Supplementary Note: Sequential Edits to a Nanobody Against a GIY-YIG Catalytic Domain Protein

The target was a GIY-YIG catalytic domain protein from Bacillota.

Target sequence: MCKVYALLCKDGSIYTGWTKDVQKRLKQHNDGKGAKYTKSHGPCTLLCTWECLSPSHALKLEYQIKKLSHEQKLILIENTKIKKSPSHF

Starting nanobody, the first incumbent, numbered sequentially along the chain: QVQLVESGGGLVQAGGSLRLSCAASGFTIDGYDMGWYRQAPGKEREFVAAIIWIFGKTYYADSVKGRFTISRDNAKNTVYLQMNSLKPEDTAVYYCAVIDLGSTFRFSNVKYWGQGTQVTVSS

Predicted starting complex, target first:
């Protein structure tokens, strides 16, 4: 099961990625082994995920999110959270 | 397993209205471009309407603009097609579809098809 995810970094910025294992990937980011961005802007917390049927879909979804402005990302993430149970993050 | 199940079709007089529903299971529609296509007897399947995932922009075939409205309810995992001012030429089997994300709406870009629901518009 592929997932696209959004992280809130310590400086208030939003990092987007995709993975087959969100728990493992979040740990990698916060151990300084995930990405240069999250290493220098961490620690980061998980905001939400999107379920993807394939890696190809996950890549396309991630690409669309990354083109958004900071404000558009916040709107998108909030709309996604309203749909999900608050206890999942 | 991905399933798309359409409902709300039937027989209606010209000028009437119908609302089609497409219940999705096996995935969440949040993150996907969704559409409606139709196929009249003896014709090829054609695009009707799409709603893209990113902020819900909608697109319509020229033949249905102003009469049909596509919408989605992510909480119910359902896509709708409101069809108003129906004409006999709208008679077809209507299919819900998952469209390859960010692609054009050619039917060759559809990843998953629903079972279809019959709409018949009498004169």
């Amino acid at each position: 099961m592929c997932k696209v995810y959004a992280l809130l970094c310590k400086d208030g910025s939003i990092y987007t990625g995709w993975t087959k294992d969100v728990q493992k990937r979040l740990k990698q980011h916060n151990d300084g082994k995930g990405a240069k961005y999250t290493k220098s802007h961490g620690p980061c917390t998980l905001l939400c995920t999107w379920e993807c049927l394939s890696p190809s879909h996950a890549l396309k979804l991630e690409y669309q999110i990354k083109k958004l402005s900071h404000e558009q990302k916040l709107i998108l993430i909030e709309n996604t959270k309203i749909k999900k149970s608050p206890s999942h993050f | 397993q991905v399933q798309l199940v359409e409902s709300g079709g039937g027989l209606v007089q010209a000028g009437g209205s119908l609302r089609l529903s497409c219940a999705a299971s096996g995935f969440t529609i949040d993150g996907y471009d969704m559409g409606w296509y139709r196929q009249a007897p003896g014709k090829e399947r054609e695009f009707v309407a799409a709603i893209i995932w990113i902020f819900g922009k909608t697109y319509y075939a020229d033949s249905v603009k102003g009469r049909f409205t596509i919408s989605r309810d992510n909480a119910k995992n359902t896509v709708y097609l409101q069809m108003n001012s129906l004409k006999p030429e709208d008679t077809a089997v209507y299919y819900c579809a998952v469209i390859d994300l960010g692609s054009t709406f050619r039917f060759s870009n559809v990843k998953y098809w629903g079972q279809g629901t019959q709409v018949t518009v009498s004169s």

Structures and binding outcomes alike were computed here; none was measured.

1. The first design carried G31K + G102D. Gly31, in CDR1, gave a backbone hydrogen bond to the target's His57, and Gly102, in CDR3, made only slight contact with the target's Gln64. Carrying G31K + G102D, the binder was probably a far weaker binder than the incumbent, which was kept. The model did not settle on a reliable placement, so no new contacts can be described. One inference is that a long, charged lysine was poorly accommodated where glycine had offered no side chain at all, but the two edits were not separated.

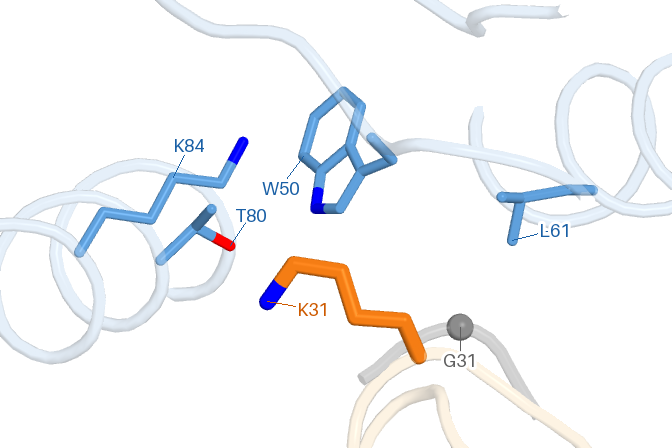
Close-up of G31K, with the old side chain gray, the new one orange, and target residues Trp50, Leu61, Thr80 and Lys84 blue. These views use one predicted model apiece and draw its polar contacts as dashes; the text counts only contacts that most of the models share.

2. The next design combined Y32V + W53M + D100Q + G102N. On the binder, Tyr32 (CDR1) lay against target Leu53 and His57 and hydrogen-bonded to the backbone of Leu53. Trp53 (CDR2) covered target Trp50, Leu61, Gln64, Ile65 and Leu76. Asp100 (CDR3) formed a salt bridge with target Lys60, and Gly102 lightly met Gln64. Y32V + W53M + D100Q + G102N on the binder: predicted binding far down vs. the incumbent, which stayed in place. The new contacts could not be assigned with confidence. Glutamine is neutral and cannot replace aspartate's charge opposite a lysine, a likely contributor among four edits.

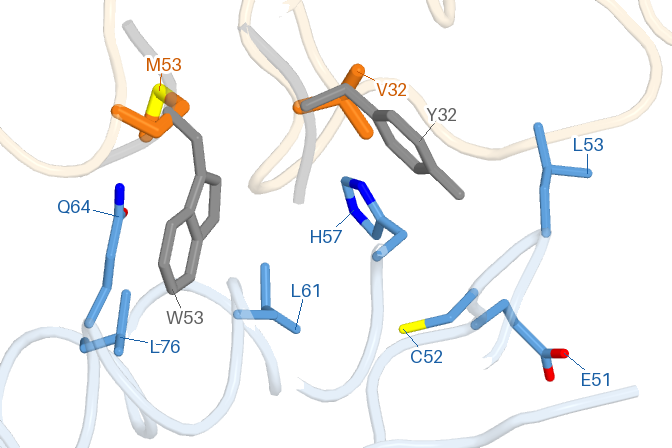
Close-up of W53M and Y32V, laid onto the earlier design's pose, near target residues Glu51, Cys52, Leu53, His57, Leu61, Gln64 and Leu76.

3. This design carried F27Y + L101S. Phe27, in CDR1, rested on target Leu53. Leu101, in CDR3, sat among target His57, Lys60, Leu61 and Gln64. Predicted binding affinity following F27Y + L101S turned out much lower, and neither edit was carried forward. The modelled pose was too uncertain to read contacts from. Serine is small and polar, so it probably gave up much of leucine's nonpolar contact, although the share owed to F27Y is unknown.

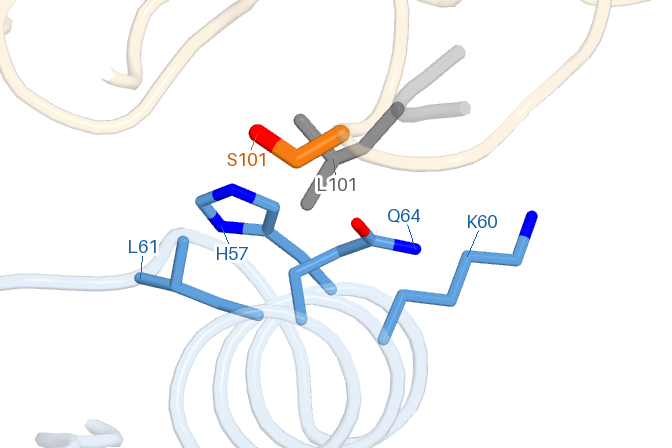
Close-up of L101S, with target residues His57, Lys60, Leu61 and Gln64.

4. Here the edits were T28L + G31P + Y32D + G102A. Thr28 (CDR1) lightly met target Glu51, Gly31 held its backbone hydrogen bond to His57, Tyr32 covered Leu53 and His57 while bonding to the Leu53 backbone, and Gly102 grazed Gln64. Note: T28L + G31P + Y32D + G102A was expected to weaken the complex with the target severely, and the incumbent remained. No dependable new contacts emerged. Y32D put a negative charge where an aromatic ring had lain beside a leucine, a plausible but unisolated cause.

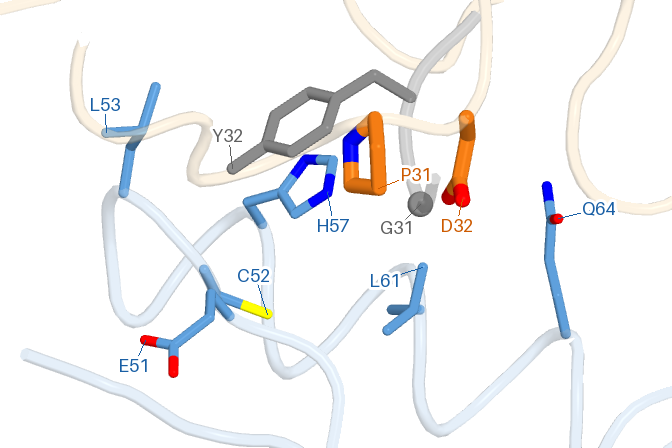
Close-up of Y32D and G31P, laid onto the earlier design's pose, near target residues Glu51, Cys52, Leu53, His57, Leu61 and Gln64.

5. This design carried F107P + K111L, both in CDR3. Neither Phe107 nor Lys111 had a lasting contact with the target. Against the target, F107P + K111L made for a better binder, by prediction, and both edits were carried into the new incumbent. Pro107 and Leu111 still had no lasting contact of their own. Elsewhere, the binder's Trp53 gained a hydrogen bond to target Gln64. The contacts do not show how the edits produced the gain, or which of them mattered.

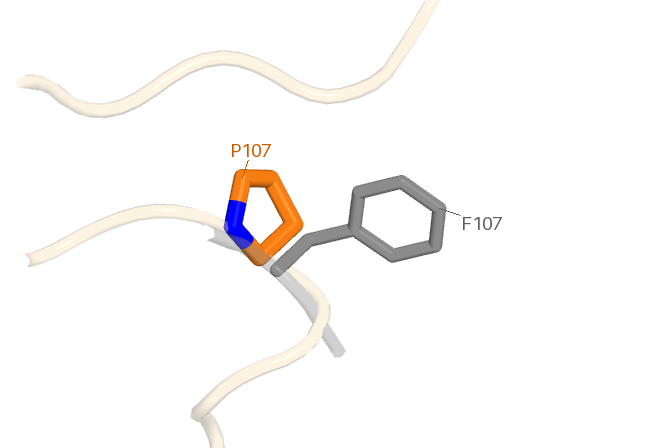
Close-up of F107P, where no target residue is close enough to be drawn.

6. The next design carried G26E + D100T. Gly26, in CDR1, was in slight contact with target Leu53, while Asp100 kept its salt bridge with target Lys60. The entry for G26E + D100T listed its predicted effect on binding as strongly unfavorable, and the incumbent was unchanged. The placement was again unreliable. Threonine carries no charge, so the loss of the ionic partner for Lys60 is a reasonable inference, though G26E also added a charge beside a leucine.

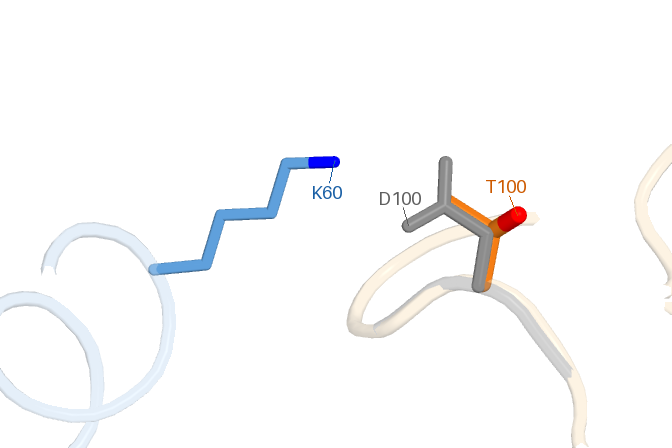
Close-up of D100T, laid onto the earlier design's pose, with target residue Lys60.

7. This design carried G31N + D100N. Gly31 supplied the backbone hydrogen bond to target His57, and Asp100 the salt bridge with Lys60. Carrying G31N + D100N, the binder was probably a far weaker binder than the incumbent, and both edits were dropped. This time the contacts could be read. Asn31 kept the backbone bond to His57, touched target Trp50 and Leu61, and added a side-chain hydrogen bond to the backbone of Glu51. Asn100 held Lys60 by a hydrogen bond alone. The binder's Trp53 lost target Trp50, and Asn74 lost Lys83. Replacing a charged pair with a neutral one probably cost more than the new contacts at position 31 returned.

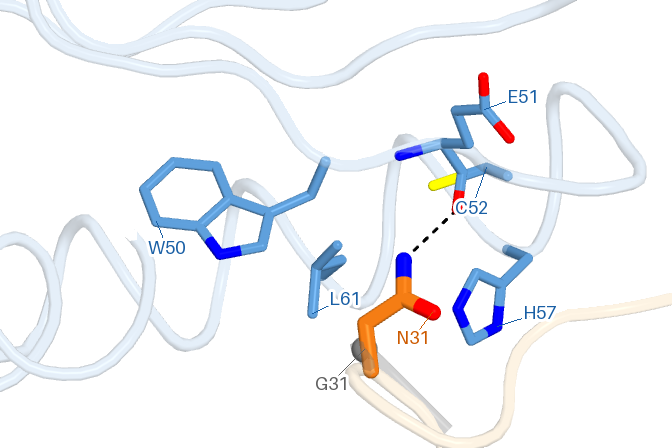
Close-up of G31N, with target residues Trp50, Glu51, Cys52, His57 and Leu61.

8. Four edits came together: T28D + D30W + Y32F + D100G. Thr28 lightly met target Glu51. Asp30, in CDR1, formed a salt bridge with target Lys83, and Asp100 formed another with Lys60. Tyr32 covered Leu53 and His57 and bonded to the Leu53 backbone. T28D + D30W + Y32F + D100G on the binder: predicted binding far down vs. the incumbent, which was retained. The new contacts remained unresolved. The design removed two acids that faced lysines, which may explain part of the loss.

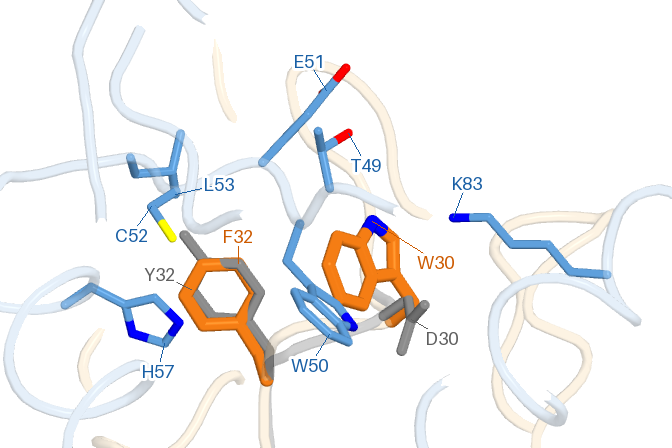
Close-up of D30W and Y32F, laid onto the earlier design's pose, near target residues Thr49, Trp50, Glu51, Cys52, Leu53, His57 and Lys83.

9. This design carried F55D + D100A. Phe55, in CDR2, lay against target Leu68, Gln72, Ile75 and Leu76, and Asp100 was paired with Lys60. Predicted binding affinity following F55D + D100A turned out much lower, so the incumbent stood. No trustworthy pose was available for the new side chains. A charged aspartate suits a largely nonpolar patch poorly, and alanine cannot form a salt bridge; either change could have contributed.

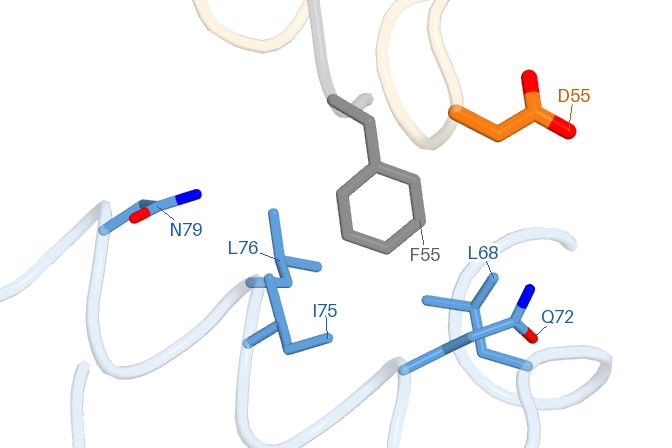
Close-up of F55D, with target residues Leu68, Gln72, Ile75, Leu76 and Asn79.

10. The edits here were G26S + F27V + D30Y + W53Y. Gly26 grazed target Leu53, and Phe27 rested on the same leucine. Asp30 paired with Lys83. Trp53 covered target Trp50, Leu61, Ile65 and Leu76 and hydrogen-bonded to Gln64. Note: G26S + F27V + D30Y + W53Y was expected to weaken the complex with the target severely, and none of the four was kept. Ser26 had no lasting contact, and Val27 met only Glu51, slightly. Tyr30 touched Trp50, Thr80 and Lys84 but lost the salt bridge. Tyr53 bonded to Trp50 and Thr80 and still covered Trp50, Leu61 and Leu76, but not Ile65 or Gln64. The new contacts probably did not repay the lost charge pair and nonpolar cover.

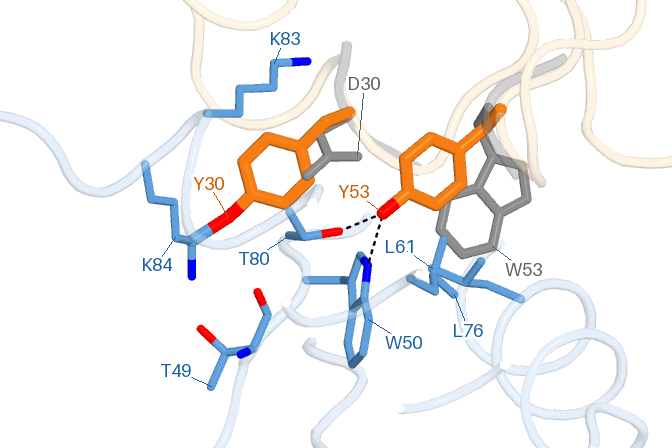
Close-up of W53Y and D30Y, with target residues Thr49, Trp50, Leu61, Leu76, Thr80, Lys83 and Lys84.

11. This design carried F55L + D100G. Phe55 lay on target Leu68, Gln72, Ile75 and Leu76, and Asp100 held Lys60. Against the target, F55L + D100G made for a much worse binder, by prediction, and the incumbent was kept. The new arrangement could not be modelled with confidence. Leucine is nonpolar but lacks an aromatic ring, and glycine has no charge to offer Lys60; the design does not show which loss weighed more.

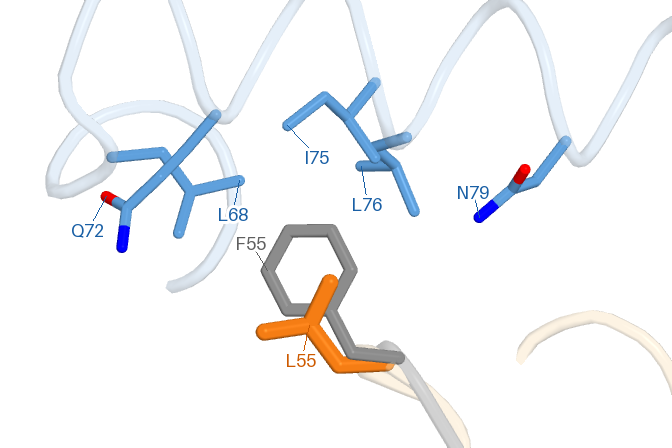
Close-up of F55L, laid onto the earlier design's pose, near target residues Leu68, Gln72, Ile75, Leu76 and Asn79.

12. The next design combined T28I + G31A + Y32I + W53V. Thr28 lightly met target Glu51, and Gly31 gave its backbone bond to His57. Tyr32 covered Leu53 and His57 and bonded to the Leu53 backbone. Trp53 spanned Trp50, Leu61, Ile65 and Leu76, with a hydrogen bond to Gln64. The entry for T28I + G31A + Y32I + W53V listed its predicted effect on binding as strongly unfavorable, and the incumbent stayed. Contacts in the variant were too uncertain to report. Valine is far smaller than tryptophan and cannot hydrogen-bond through its side chain, so W53V was a likely contributor.

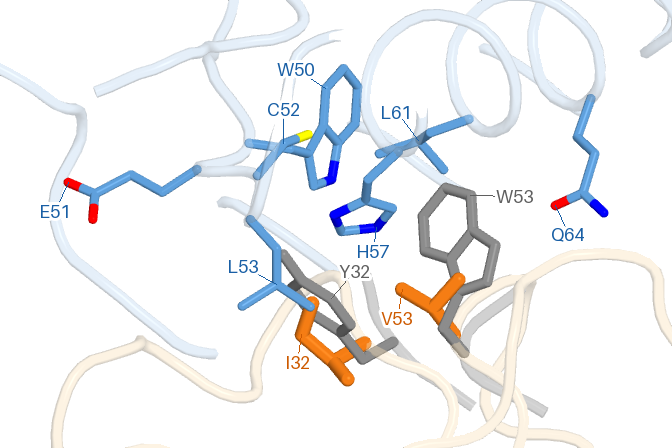
Close-up of W53V and Y32I, with target residues Trp50, Glu51, Cys52, Leu53, His57, Leu61 and Gln64.

13. This design carried G31P + Y32W, neighbors in CDR1. Gly31 made the backbone hydrogen bond to target His57; Tyr32 covered Leu53 and His57 and bonded to the Leu53 backbone. Carrying G31P + Y32W, the binder was probably a far weaker binder than the incumbent, and neither edit was carried forward. Pro31 kept the His57 bond and touched Trp50, His57 and Leu61. Trp32 still covered Leu53 and His57 but lacked the hydrogen bond to the Leu53 backbone, and the binder's Leu101 lost Gln64. These modest losses do not fully explain so large a drop.

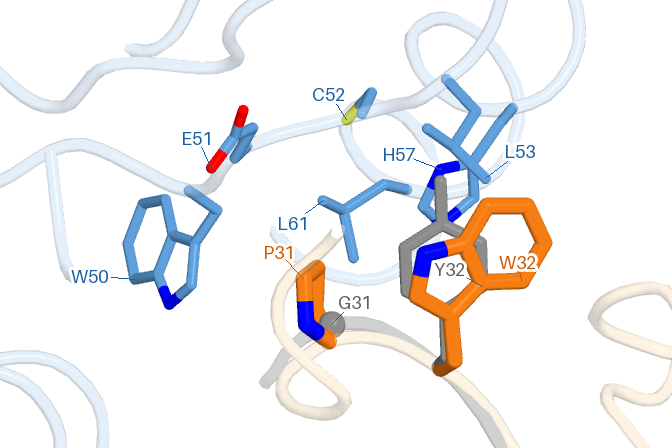
Close-up of Y32W and G31P, with target residues Trp50, Glu51, Cys52, Leu53, His57 and Leu61.

14. The edits were G26V + T28N + W53I + D100Q. Gly26 and Thr28 made slight contacts, with target Leu53 and Glu51 respectively. Trp53 covered Trp50, Leu61, Ile65 and Leu76 and bonded to Gln64, while Asp100 paired with Lys60. G26V + T28N + W53I + D100Q on the binder: predicted binding far down vs. the incumbent, which remained. No new contact could be assigned reliably. Isoleucine offers less surface than tryptophan, and glutamine has no charge; both losses probably counted, in unknown proportion.

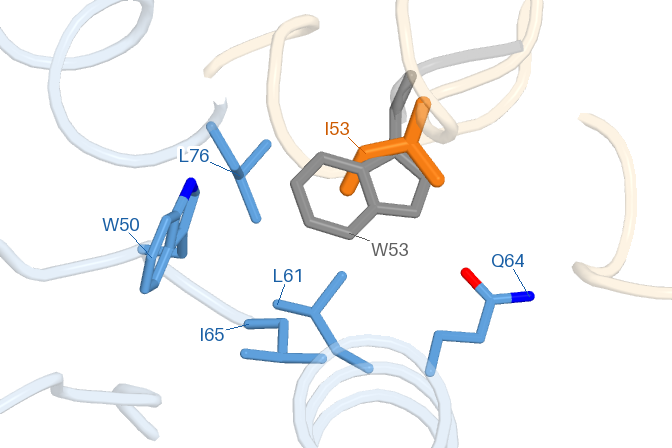
Close-up of W53I, laid onto the earlier design's pose, near target residues Trp50, Leu61, Gln64, Ile65 and Leu76.

15. This design carried F55W + F105Y. Phe55 lay on target Leu68, Gln72, Ile75 and Leu76. Phe105, in CDR3, had no lasting target contact. Predicted binding affinity following F55W + F105Y turned out higher, and both edits entered the new incumbent. Trp55 met the same four target residues, and Tyr105 remained without a lasting contact. The binder's Trp53 lost target Trp50, and Ile54 lost Gln64. Tryptophan's larger aromatic surface may have suited the patch better, but the contact changes alone do not account for the gain.

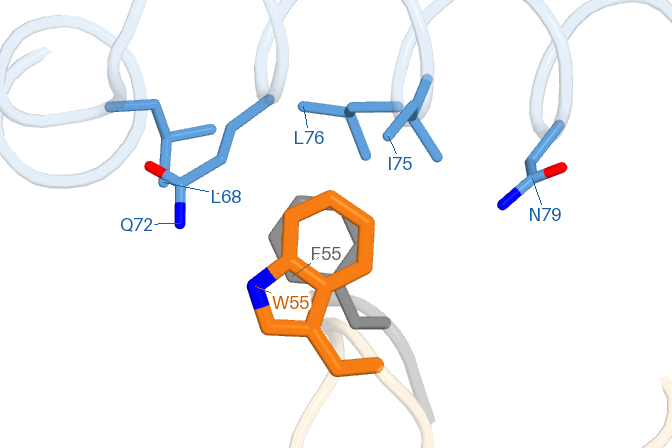
Close-up of F55W, with target residues Leu68, Gln72, Ile75, Leu76 and Asn79.

16. The next design carried G31A + W55I. Gly31 held its backbone bond to target His57, and Trp55 covered Leu68, Gln72, Ile75 and Leu76. Note: G31A + W55I was expected to weaken the complex with the target severely, and the incumbent was kept. The modelled pose shifted. Ala31 retained the His57 bond and touched Trp50, while Ile55 reached only Leu68 and Gln72. Thr28 gained contact with Trp50 and hydrogen bonds to the Glu51 backbone, but Trp53 lost Gln64 and Leu76, and Ile54 lost Leu68. Isoleucine's smaller, non-aromatic side chain probably covered the patch less well.

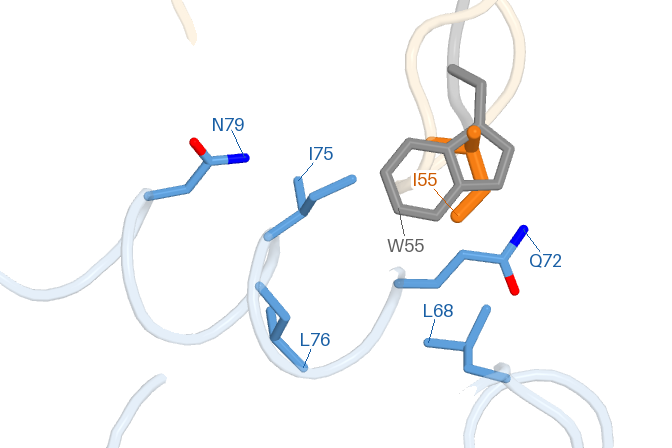
Close-up of W55I, with target residues Leu68, Gln72, Ile75, Leu76 and Asn79.

17. Four edits were combined: Y32S + I52T + V98S + N109D. Tyr32 covered target Leu53 and His57 and hydrogen-bonded to the Leu53 backbone. Ile52 (CDR2), Val98 and Asn109 (both CDR3) had no lasting target contact. Against the target, Y32S + I52T + V98S + N109D made for a better binder, by prediction, and all four edits were carried into the new incumbent. Ser32 kept only slight contact with Leu53 and His57; Thr52 lightly met Pro86, and Ser98 Leu53. Asp109 touched nothing lastingly. Elsewhere, Thr28 gained a backbone hydrogen bond to Glu51, Asp30 a salt bridge with Lys83, and Trp53 contact with Trp50, while Val2 lost Leu53 and Leu101 lost Gln64. The added charge pair may have helped offset the loss of Tyr32, but no single edit can be credited.

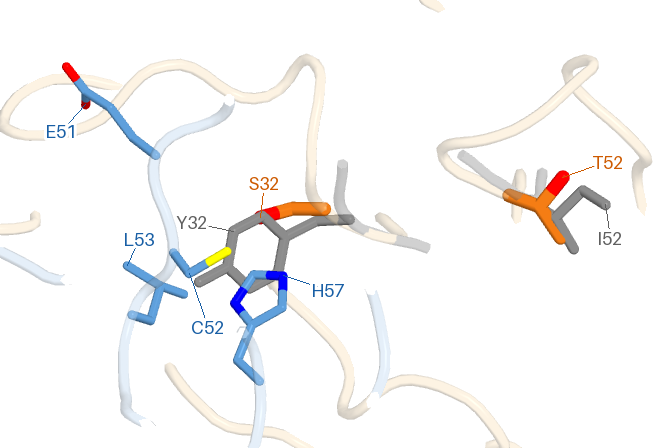
Close-up of Y32S and I52T, with target residues Glu51, Cys52, Leu53 and His57.

18. This design carried D30Y + S32G + S98R + L101F. Asp30 paired with target Lys83. Ser32 lightly met Leu53 and His57, and Ser98 lightly met Leu53. Leu101 sat against His57, Lys60 and Leu61. The entry for D30Y + S32G + S98R + L101F listed its predicted effect on binding as strongly unfavorable, and the incumbent was unchanged. The variant's contacts could not be placed with confidence. Tyrosine cannot supply aspartate's negative charge opposite Lys83, a probable factor alongside three other edits.

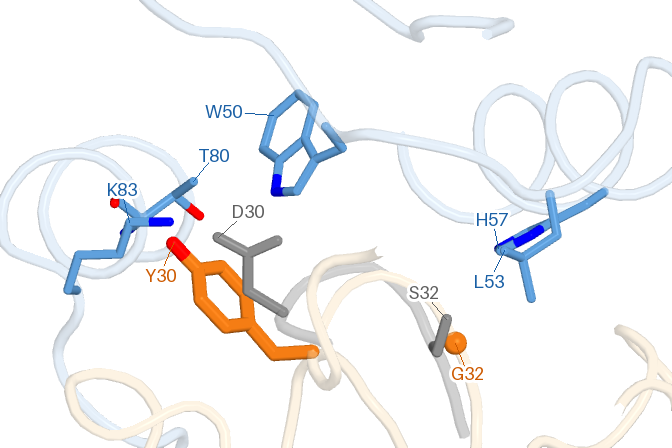
Close-up of D30Y and S32G, laid onto the earlier design's pose, near target residues Trp50, Leu53, His57, Thr80 and Lys83.

19. The edits here were W55F + D100E. Trp55 covered target Leu68, Gln72, Ile75, Leu76 and Phe89, and Asp100 held Lys60 in a salt bridge. Carrying W55F + D100E, the binder was probably a far weaker binder than the incumbent, and neither edit was adopted. No reliable new contacts were obtained. Phenylalanine is a smaller aromatic than tryptophan, and glutamate keeps the charge of aspartate on a longer side chain. A change in size at either position may have mattered, but the contacts do not settle it.

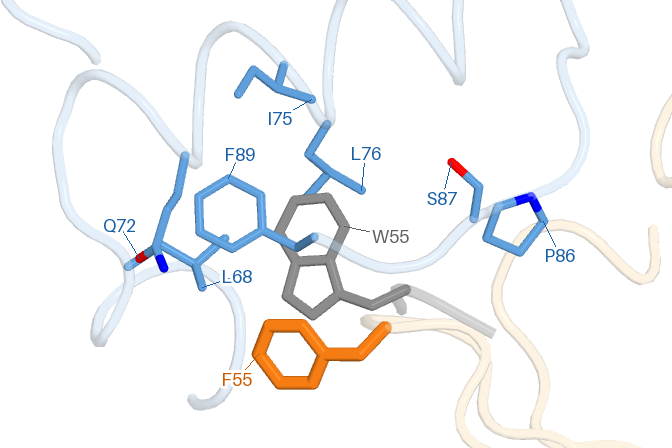
Close-up of W55F, laid onto the earlier design's pose, near target residues Leu68, Gln72, Ile75, Leu76, Pro86, Ser87 and Phe89.

The overall best was the design from paragraph 17, which joined F107P + K111L, F55W + F105Y and Y32S + I52T + V98S + N109D. It was predicted to bind far better than the starting nanobody.

Final design: QVQLVESGGGLVQAGGSLRLSCAASGFTIDGSDMGWYRQAPGKEREFVAAITWIWGKTYYADSVKGRFTISRDNAKNTVYLQMNSLKPEDTAVYYCASIDLGSTYRPSDVLYWGQGTQVTVSS

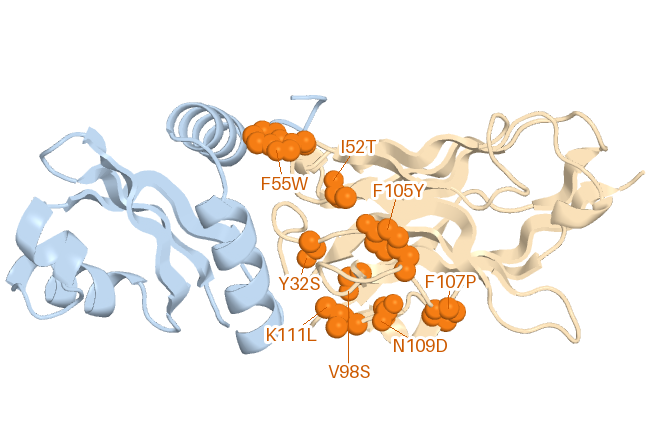
The whole final complex, with the target pale blue, the binder pale orange, and the side chains that differ from the start shown as orange spheres.

What this target wants from a binder, as far as the predictions go, is broad aromatic cover flanked by acids. At position 55, they favored tryptophan over the target's Leu68, Gln72, Ile75, Leu76 and Phe89. Phenylalanine served in earlier incumbents, but designs with aspartate, leucine or isoleucine there, or with a return to phenylalanine, fared far worse, always alongside another edit. Tryptophan at 53 covered Trp50, Leu61, Ile65 and Leu76 and bonded to Gln64; designs with methionine, tyrosine, valine or isoleucine there all lost ground.

The target's lysines favored acids. Asp100 faced Lys60, and every design that replaced it fell sharply, even with glutamate. Asp30 faced Lys83, and the designs with tryptophan or tyrosine there also fell. Because these edits never came alone, the evidence is consistent rather than conclusive.

Gly31 is best left alone: lysine, proline, asparagine and alanine all appeared in much weaker predicted designs, even where the backbone bond to His57 survived. Nonpolar Phe27 against Leu53, and Leu101 against His57, Lys60 and Leu61, also merit keeping, since no design that changed them advanced. Position 32 was more tolerant than its early contacts suggested: serine was accepted in a favorable combination, whereas valine, aspartate, phenylalanine, isoleucine, tryptophan and glycine appeared only in losing ones.

In the final model, Leu111 and Tyr112 also rested on Leu53, while the backbones of Thr28, Arg72, Asn74 and Ala75 bonded to Glu51, Ser85 and Lys83. Two of the three favorable combinations changed only CDR3 residues without lasting target contact or enlarged an aromatic already in place. The predictions therefore favor keeping the main contacts, refining around them, and avoiding small or charged replacements in the aromatic patch, neutral replacements for the lysine-facing acids, and side chains at Gly31.